Side-chain substitutions in a nanobody modelled against a salmonid S100 protein

The starting design is a 122-residue nanobody that sits across the helices and adjoining loops of its target, an S100/CaBP-9k-type calcium binding subdomain protein from Salmoninae. All structures and binding outcomes described here are computed rather than measured.

Target sequence: MNHSDLENAINTLVTEFHAAAANNGPTLQAQEFRGLLSSQLPNLVTTGASEQGLGEVMRQMGVMDGEGITFNHFWRLIQSLATTQHGLRCSEEVSKCSCVLL

Starting design: QVQLVESGGGLVQPGGSLRLSCAASGFTVKDFFMTWVRQAPGKGPEWIADIVFDLTLQRDDSTKGRFTISRDNAKNTLYLQMTSLKPEDTALYYCTADRLLPLTSLPLESYRGPGTQVTVSS

The predicted pose of the binder on its target:
């Protein structure tokens, strides 16, 4: 079945999230999440080697203490990044300003 | 009252088939990221399949081609069709639901059912 580019993008997000779970868990442990960020989003999210940087990202996503990272948390991070990148693209190229429609 | 209630589990012989249901009330399943998860005793939970909007994703390892996720919006129910069942499929199967839209809400809206037991044995 053919999917649009946008449908394929959503499918990619879901696929990459699950691929990061080494034990096929429905949620990511902190180190699995760090691996996902470092391999797939190295230019947009930097946590460093310290647990403090990763913890701050997780808290901003709404991850509670002792909670694994769900796809909903990851989706929220993607939303935040898209908003930031939209603003960044607008400031870099006036003629190419675009908005993420929701 | 929000609820997810799974059903359709039971004892089945290897090679058999089962269809699990996850009936939702208090919210509309088509608006949620829905997932089937299983957990065997003494093991961690394993995701099986997702349905988001109208896109489905299934694990491409030991369950590939044997399990199919689907949704009936009129009945507000999620399904997992299981075929060619193996003893290693024995587990508690439950569904989860996460609201992804609208993107403005906190706290994050997430629900989980109590599960239905599937036992595959001779």
């Amino acid at each position: 079945m053919n999917h649009s580019d946008l449908e394929n993008a959503i499918n990619t997000l879901v696929t990459e999230f699950h691929a990061a779970a080494a034990n096929n868990g429905p949620t990511l442990q902190a180190q699995e999440f760090r691996g996902l960020l470092s391999s797939q989003l190295p230019n947009l999210v930097t946590t460093g080697a310290s647990e403090q940087g990763l913890g701050e990202v997780m808290r901003q996503m709404g991850v509670m203490d002792g909670e694994g990272i769900t796809f909903n948390h990851f989706w929220r991070l993607i939303q935040s990044l898209a908003t930031t990148q939209h603003g960044l693209r607008c400031s870099e190229e006036v003629s190419k300003c675009s908005c993420v429609l929701l | 009252q929000v609820q997810l209630v799974e059903s359709g589990g039971g004892l089945v012989q290897p090679g058999g088939s089962l269809r699990l249901s996850c009936a939702a009330s208090g919210f509309t399943v088509k608006d949620f990221f829905m997932t089937w998860v299983r957990q065997a005793p003494g093991k961690g939970p394993e995701w099986i399949a997702d349905i988001v909007f109208d896109l489905t994703l299934q694990r491409d390892d030991s369950t590939k081609g044997r399990f199919t996720i689907s949704r009936d919006n009129a009945k507000n129910t999620l399904y997992l069709q299981m075929t060619s069942l193996k003893p290693e499929d024995t587990a508690l199967y439950y569904c989860t639901a996460d609201r992804l839209l609208p993107l403005t809400s906190l706290p994050l809206e997430s629900y989980r059912g109590p599960g239905t037991q599937v036992t595959v044995s001779s």

Numbering is sequential along each chain and follows no antibody scheme. The binder's CDR2 lies along the target helix running through Glu7 and His18, while Phe33 of CDR1 rests against target Val14 and Phe71. CDR3 meets the helix spanning target Phe71 to Gln79, and framework residues Val37, Pro45 and Trp47 gather around target Pro26. This is the initial working design, meaning the best so far, against which each mutant is judged.

The first mutant changes arginine 59 and leucine 103 to tryptophan, and our model estimates that this greatly diminishes binding. The original side chains lie against target Asn24 and Gln79, respectively. Two bulky indoles may be hard to accommodate, but the mutant cannot be placed reliably, so its contacts are unknown.

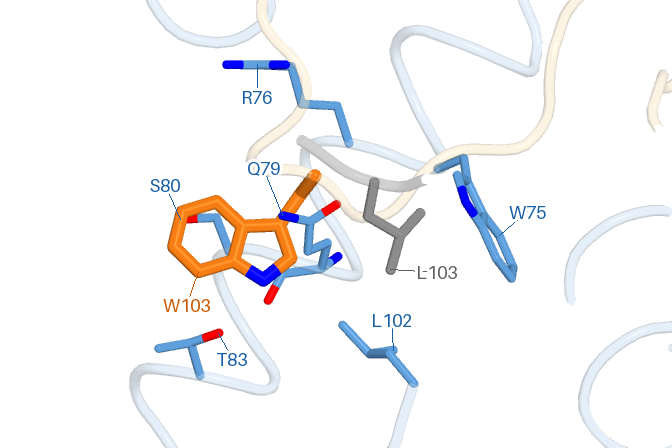
Leucine 103 to tryptophan, overlaid on the earlier pose near target Trp75, Arg76 and Gln79, with the old side chain gray, the new one orange and target residues blue. Here and below, any dashes link polar atoms that lie close in one sampled model; only those that persist from model to model count as bonds in the text.

With arginine 59 to tyrosine and arginine 99 to phenylalanine, affinity in silico declines sharply. Beforehand, Arg59 touches target Asn24 and the backbone of Arg99 hydrogen bonds to target Asn72. Both flexible cations become aromatic rings, and without a dependable pose neither substitution can be singled out.

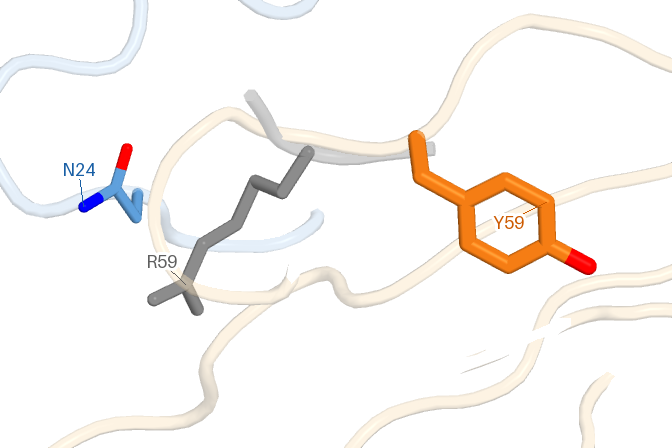
Arginine 59 to tyrosine, overlaid on the earlier pose beside target Asn24.

The predicted effect of leucine 57 to phenylalanine with leucine 103 to aspartate is a large reduction in binding. Leu57 covers target Val14 and Thr15, and Leu103 meets target Gln79. The model finds no convincing arrangement for their replacements, and the starting sequence remains the working design.

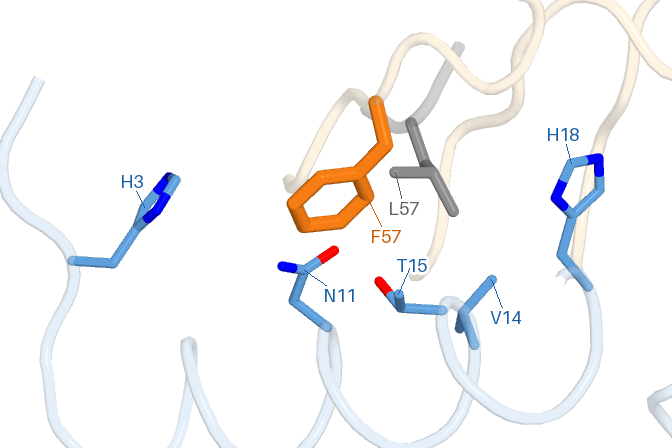
Leucine 57 to phenylalanine, with target Asn11, Val14, Thr15 and His18.

The binder carrying valine 52 to leucine and leucine 57 to phenylalanine shows a large gain in predicted affinity and becomes the working design. Val52 only grazes target Ile10, whereas Leu52 also brushes Val14 and Phe71. Position 57 shifts from target Val14 and Thr15 to Asn11 and Val14, and binder Asp61 loses its hydrogen bond to target Asn24. The larger side chains plausibly cover this hydrophobic patch more fully. Since Phe57 also appears in the preceding mutant, the accompanying substitution evidently matters.

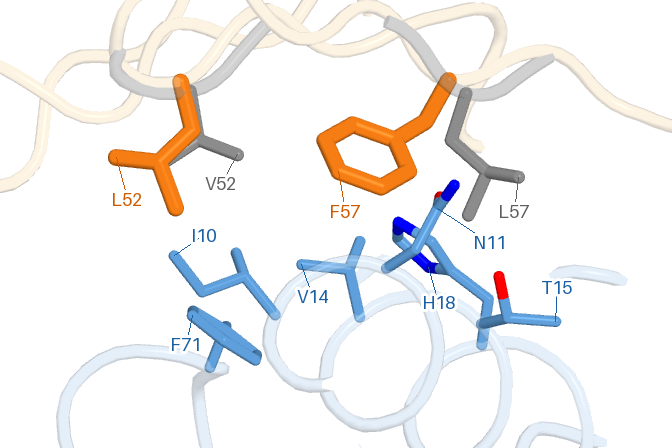
Valine 52 to leucine and leucine 57 to phenylalanine, with target Ile10, Asn11, Val14 and Phe71.

For aspartate 98 to threonine with leucine 100 to phenylalanine, our model estimates much weaker binding. Asp98 contacts target Asn72, and Leu100 nestles among target Phe71, Asn72 and Trp75. A phenyl ring may fit poorly there, or threonine may be a poor partner for Asn72, but no trustworthy structure distinguishes these possibilities.

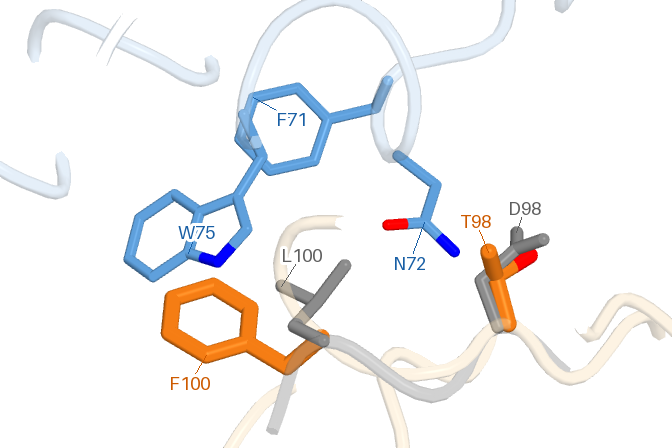
Aspartate 98 to threonine and leucine 100 to phenylalanine, overlaid on the earlier pose near target Phe71, Asn72 and Trp75.

When phenylalanine 33 goes to tryptophan and phenylalanine 57 to methionine, computed affinity falls far below that of the working design. The two phenyl rings share target Val14, with Phe33 also reaching Phe71 and Phe57 reaching Asn11. Enlarging one and making the other flexible could disturb this packing, although the mutant's placement is uncertain.

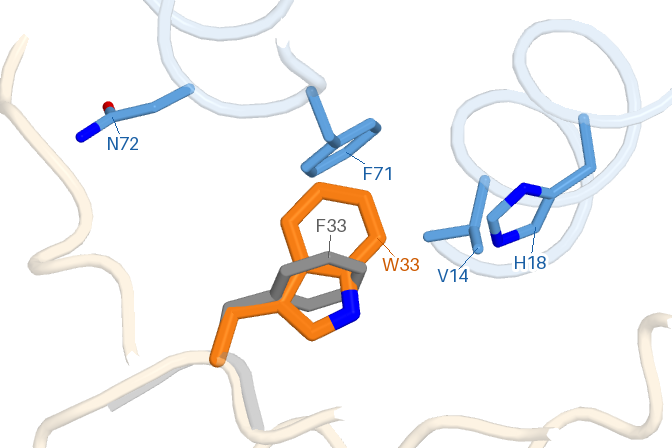
Phenylalanine 33 to tryptophan, overlaid on the earlier pose near target Val14, His18 and Phe71.

The modelled effect of leucine 55 to asparagine with arginine 99 to leucine is a steep reduction in binding. Leu55 lies against target Glu7 and Ile10, while Arg99 holds target Asn72 through its backbone. A polar amide would probably cover Ile10 less well, but there is no reliable pose to confirm this.

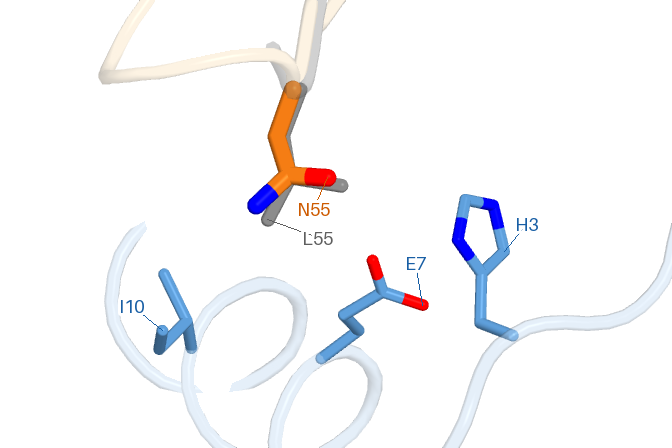
Leucine 55 to asparagine, overlaid on the earlier pose near target His3, Glu7 and Ile10.

The binder carrying aspartate 54 to histidine and leucine 103 to aspartate gains predicted affinity, and both substitutions are carried forward. Asp54 has no steady partner, whereas His54 rests against target Glu7 and hydrogen bonds to it. Replacing an acid near a glutamate with a hydrogen bond donor is a plausible source of the gain. CDR3 also changes, however: Asp103 gives up the contact with target Gln79, and binder Glu109 forms a salt bridge with target Arg76. Binder Thr104, Leu106 and Leu108 lose contacts with target Arg76, Gly62 and Asn72, respectively.

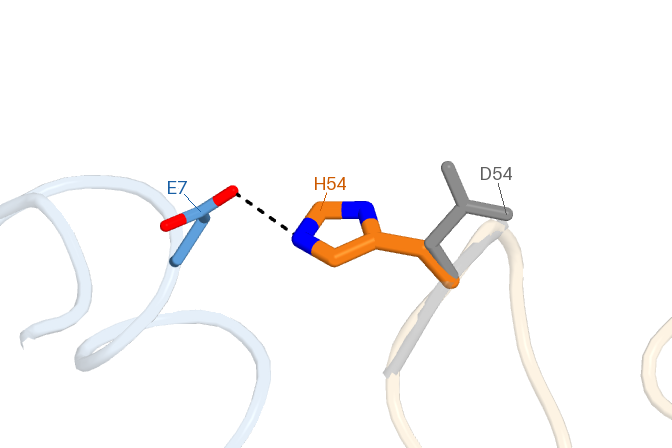
Aspartate 54 to histidine, beside target Glu7.

Our model estimates that arginine 99 to alanine with glutamate 109 to aspartate leaves binding about the same, so neither is retained. Ala99 keeps the backbone hydrogen bond to target Asn72, suggesting that the arginine side chain is dispensable. Asp109 loses the salt bridge to target Arg76 and sits near the like-charged target Glu67. New hydrogen bonds may compensate, one from its backbone to Asn72 and another from binder Asp98 to the backbone of target Phe71.

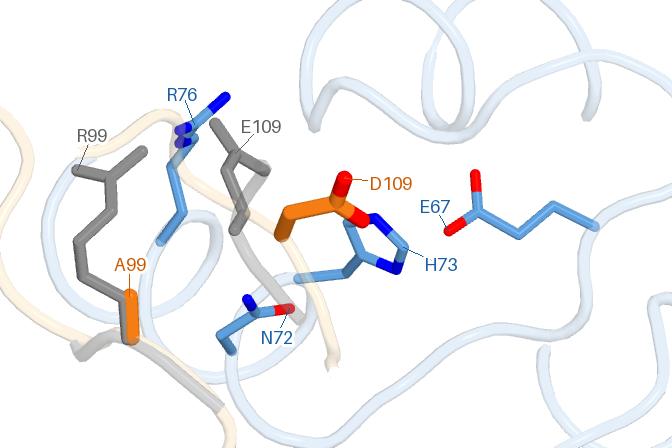
Arginine 99 to alanine and glutamate 109 to aspartate, with target Glu67, Asn72 and Arg76.

With aspartate 98 to valine and serine 110 to tyrosine, affinity in silico drops markedly. Asp98 lies against target Asn72, and Ser110 skims target Thr70 and Asn72. Removing a carboxylate and adding bulk may both be unsuitable at this polar site, though the new contacts cannot be established.

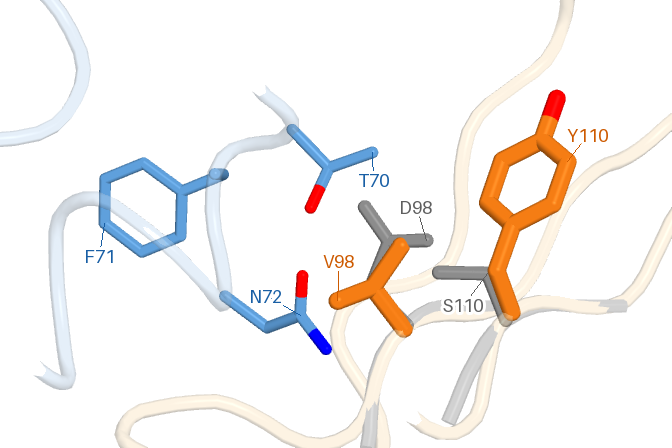
Aspartate 98 to valine and serine 110 to tyrosine, overlaid on the earlier pose near target Thr70, Phe71 and Asn72.

The computed effect of phenylalanine 33 to leucine with aspartate 98 to glutamate is a large reduction in binding. Phe33 spans target Val14 and Phe71, which the smaller leucine may be unable to do, while glutamate lengthens the acid beside target Asn72. No credible pose emerges to test this reading.

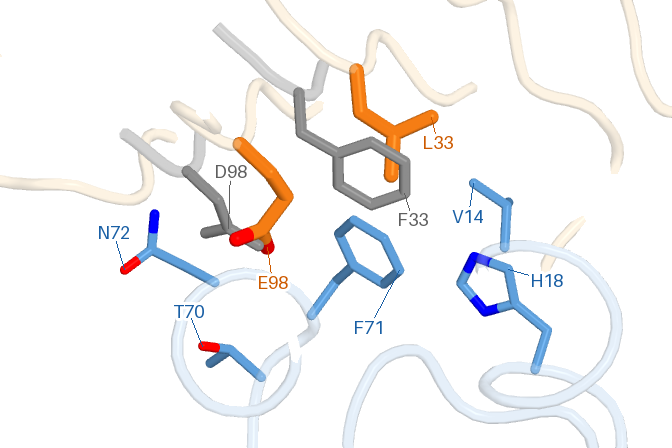
Phenylalanine 33 to leucine and aspartate 98 to glutamate, with target Val14, Phe71 and Asn72.

The binder carrying aspartate 98 to glutamate and arginine 99 to aspartate shows a gain in modelled affinity and becomes the working design. Where Asp98 simply touches target Asn72, Glu98 also reaches Thr70 and hydrogen bonds to the backbone of Phe71 and Asn72, presumably helped by its extra methylene. Asp99 keeps its backbone bond to Asn72 and adds one through its side chain. Binder Phe53, Phe57 and Leu101 gain contacts with target Trp75, Thr15 and Gln79, respectively, while Leu55 leaves target Glu7 and the Glu109 salt bridge is lost. That Glu98 is tolerated here points toward Leu33 as the liability in the preceding mutant.

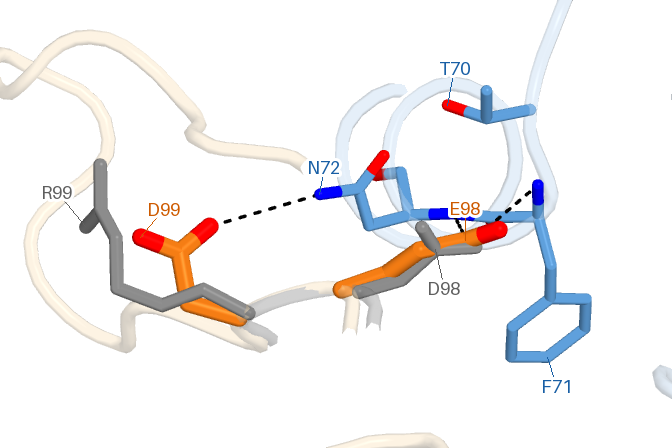
Aspartate 98 to glutamate and arginine 99 to aspartate, with target Thr70, Phe71 and Asn72.

Our model estimates that aspartate 50 to leucine with leucine 101 to tyrosine strongly diminishes binding. Leu50 contacts target Val14 and His18 but cannot reproduce the aspartate's hydrogen bond to His18. Tyr101 trades a backbone bond to target Gln79 for packing against the target's terminal Leu102. Binder Phe33 also shifts from target Val14 to His18, and Glu98 loses its hold on target Thr70 and the Phe71 backbone. The added nonpolar contact apparently does not repay these losses.

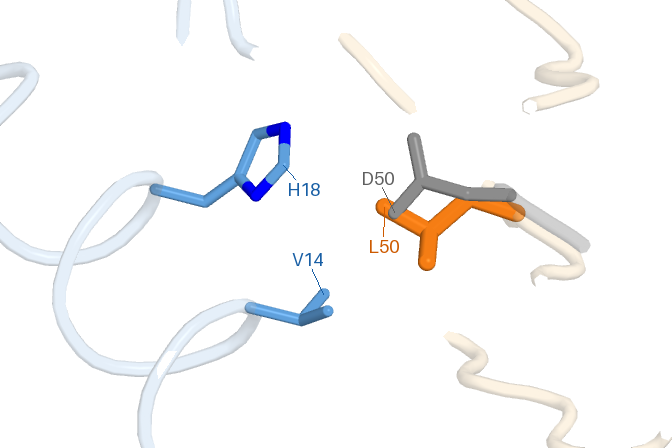
Aspartate 50 to leucine, with target Val14 and His18.

With glutamate 98 to arginine and leucine 108 to phenylalanine, affinity in silico declines severely. Arginine cannot accept hydrogen bonds from the target backbone as Glu98 can, and phenylalanine may crowd the place Leu108 occupies against target Asn72, His73 and Arg76. Both explanations are tentative, as the mutant has no well-defined pose.

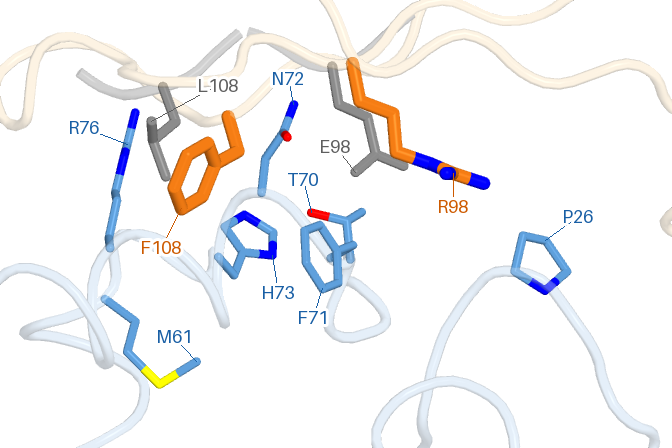
Glutamate 98 to arginine and leucine 108 to phenylalanine, with target Thr70, Phe71, Asn72, His73 and Arg76.

The predicted effect of changing threonine 104 and leucine 108 to isoleucine is a large reduction in binding. Ile104 retains the backbone bond to target Arg76 and the contact with Gln79, adding packing against Arg76, and Ile108 keeps the leucine's partners. Elsewhere, binder Phe53, Phe57 and Glu98 lose packing against target Trp75, Thr15 and Thr70, respectively, while hydrogen bonds to Thr70 and Gln79 appear. These mixed changes do not readily explain so large a loss.

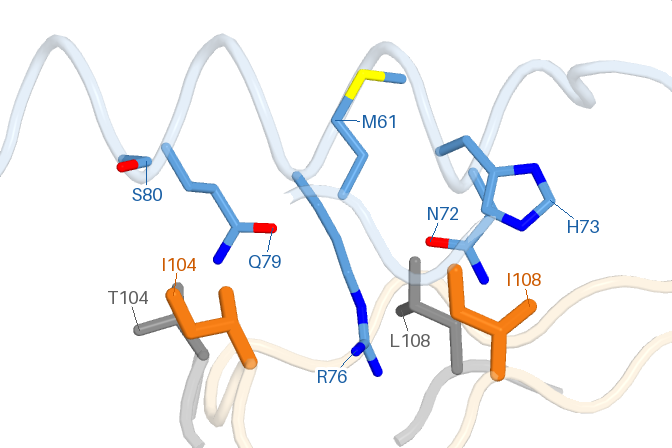
Threonine 104 and leucine 108 to isoleucine, with target Asn72, His73, Arg76 and Gln79.

The binder carrying phenylalanine 33 to lysine and leucine 106 to glutamate shows a heavy loss of expected affinity. Lysine would bring a charge to the nonpolar target residues Val14 and Phe71, whereas Leu106 bonds to target Arg76 through its backbone, which glutamate could in principle preserve. Position 33 is thus the likelier cause, though the complex is too uncertain to tell.

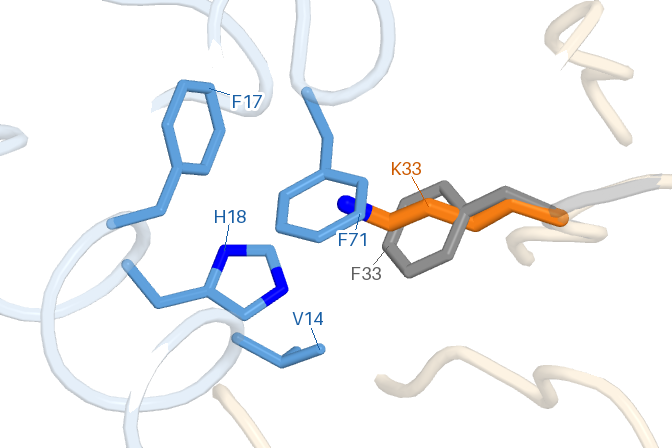
Phenylalanine 33 to lysine, overlaid on the earlier pose near target Val14, Phe17, His18 and Phe71.

For arginine 59 to glutamine with proline 102 to leucine, our model estimates essentially unchanged binding, and the working design stands. Gln59 lies against target Asn24 as arginine does, and binder Leu102, like the proline, only brushes target Gln79. Binder Asp61 regains its hydrogen bond to Asn24 without evident net benefit.

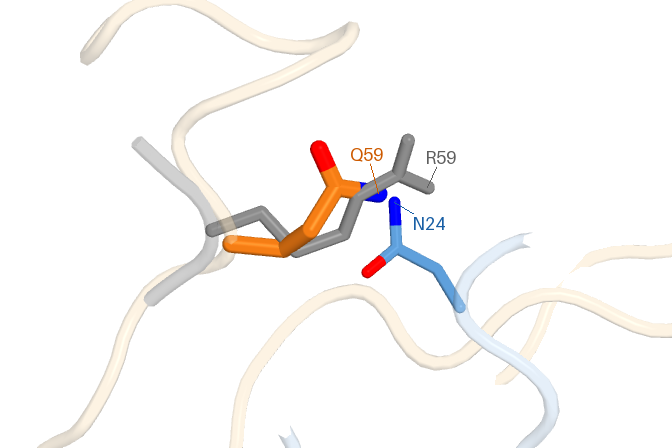
Arginine 59 to glutamine, beside target Asn24.

With phenylalanine 33 to valine and proline 102 to asparagine, computed affinity falls far below that of the working design. Valine is probably too short to bridge target Val14 and Phe71. Pro102 hardly meets target Gln79 and appears replaceable by leucine, but with no reliable pose a contribution from asparagine cannot be excluded.

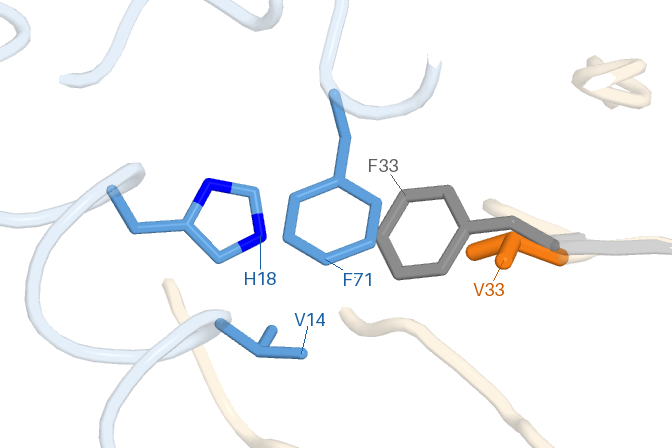
Phenylalanine 33 to valine, overlaid on the earlier pose near target Val14, His18 and Phe71.

The best design of the series differs from the start by Leu52, His54, Phe57, Glu98, Asp99 and Asp103. It is predicted to bind far better than the starting design, and its interface is modelled with confidence.

Final design: QVQLVESGGGLVQPGGSLRLSCAASGFTVKDFFMTWVRQAPGKGPEWIADILFHLTFQRDDSTKGRFTISRDNAKNTLYLQMTSLKPEDTALYYCTAEDLLPDTSLPLESYRGPGTQVTVSS

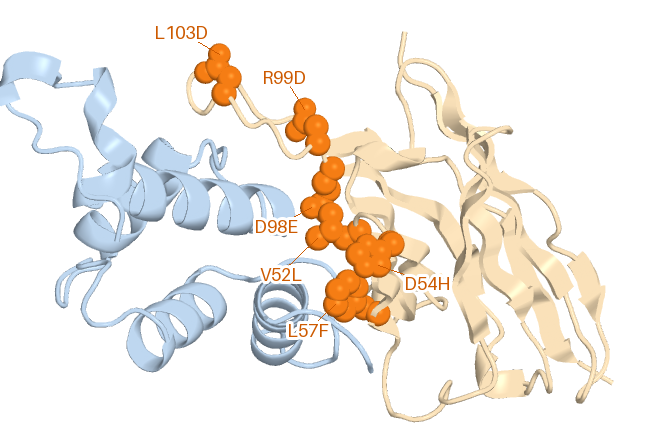
The whole final complex, with the target pale blue, the binder pale orange and side chains that differ from the start as orange spheres.

The predictions favor a binder that covers target Ile10, Val14, Phe71 and Trp75 with well-fitted hydrophobic side chains: phenylalanine at 33, 53 and 57, and leucine at 52, 55 and 100. Around this core they favor specific polar partners, namely histidine at 54 for target Glu7, aspartate at 50 for target His18, and glutamate at 98 with aspartate at 99 for the target's Phe71 backbone and Asn72. Framework Val37, Pro45 and Trp47 hold the loop around target Pro26, while Leu108 and the CDR3 backbone engage the helix from target Asn72 to Gln79.

Because substitutions come in pairs, the cautions for single positions are inferences. Every mutant that replaces Phe33, whether with a larger, smaller or charged residue, is predicted to bind much worse. So are those with a nonacidic residue at 98, an aromatic at 59, leucine at 50, or a replacement for Leu108. Positions 59, 99 and 102 allow some latitude, accepting glutamine, alanine and leucine, respectively. Overall, the predictions favor close hydrophobic fit with the surrounding hydrogen bonds intact, and give little support to adding bulk for its own sake.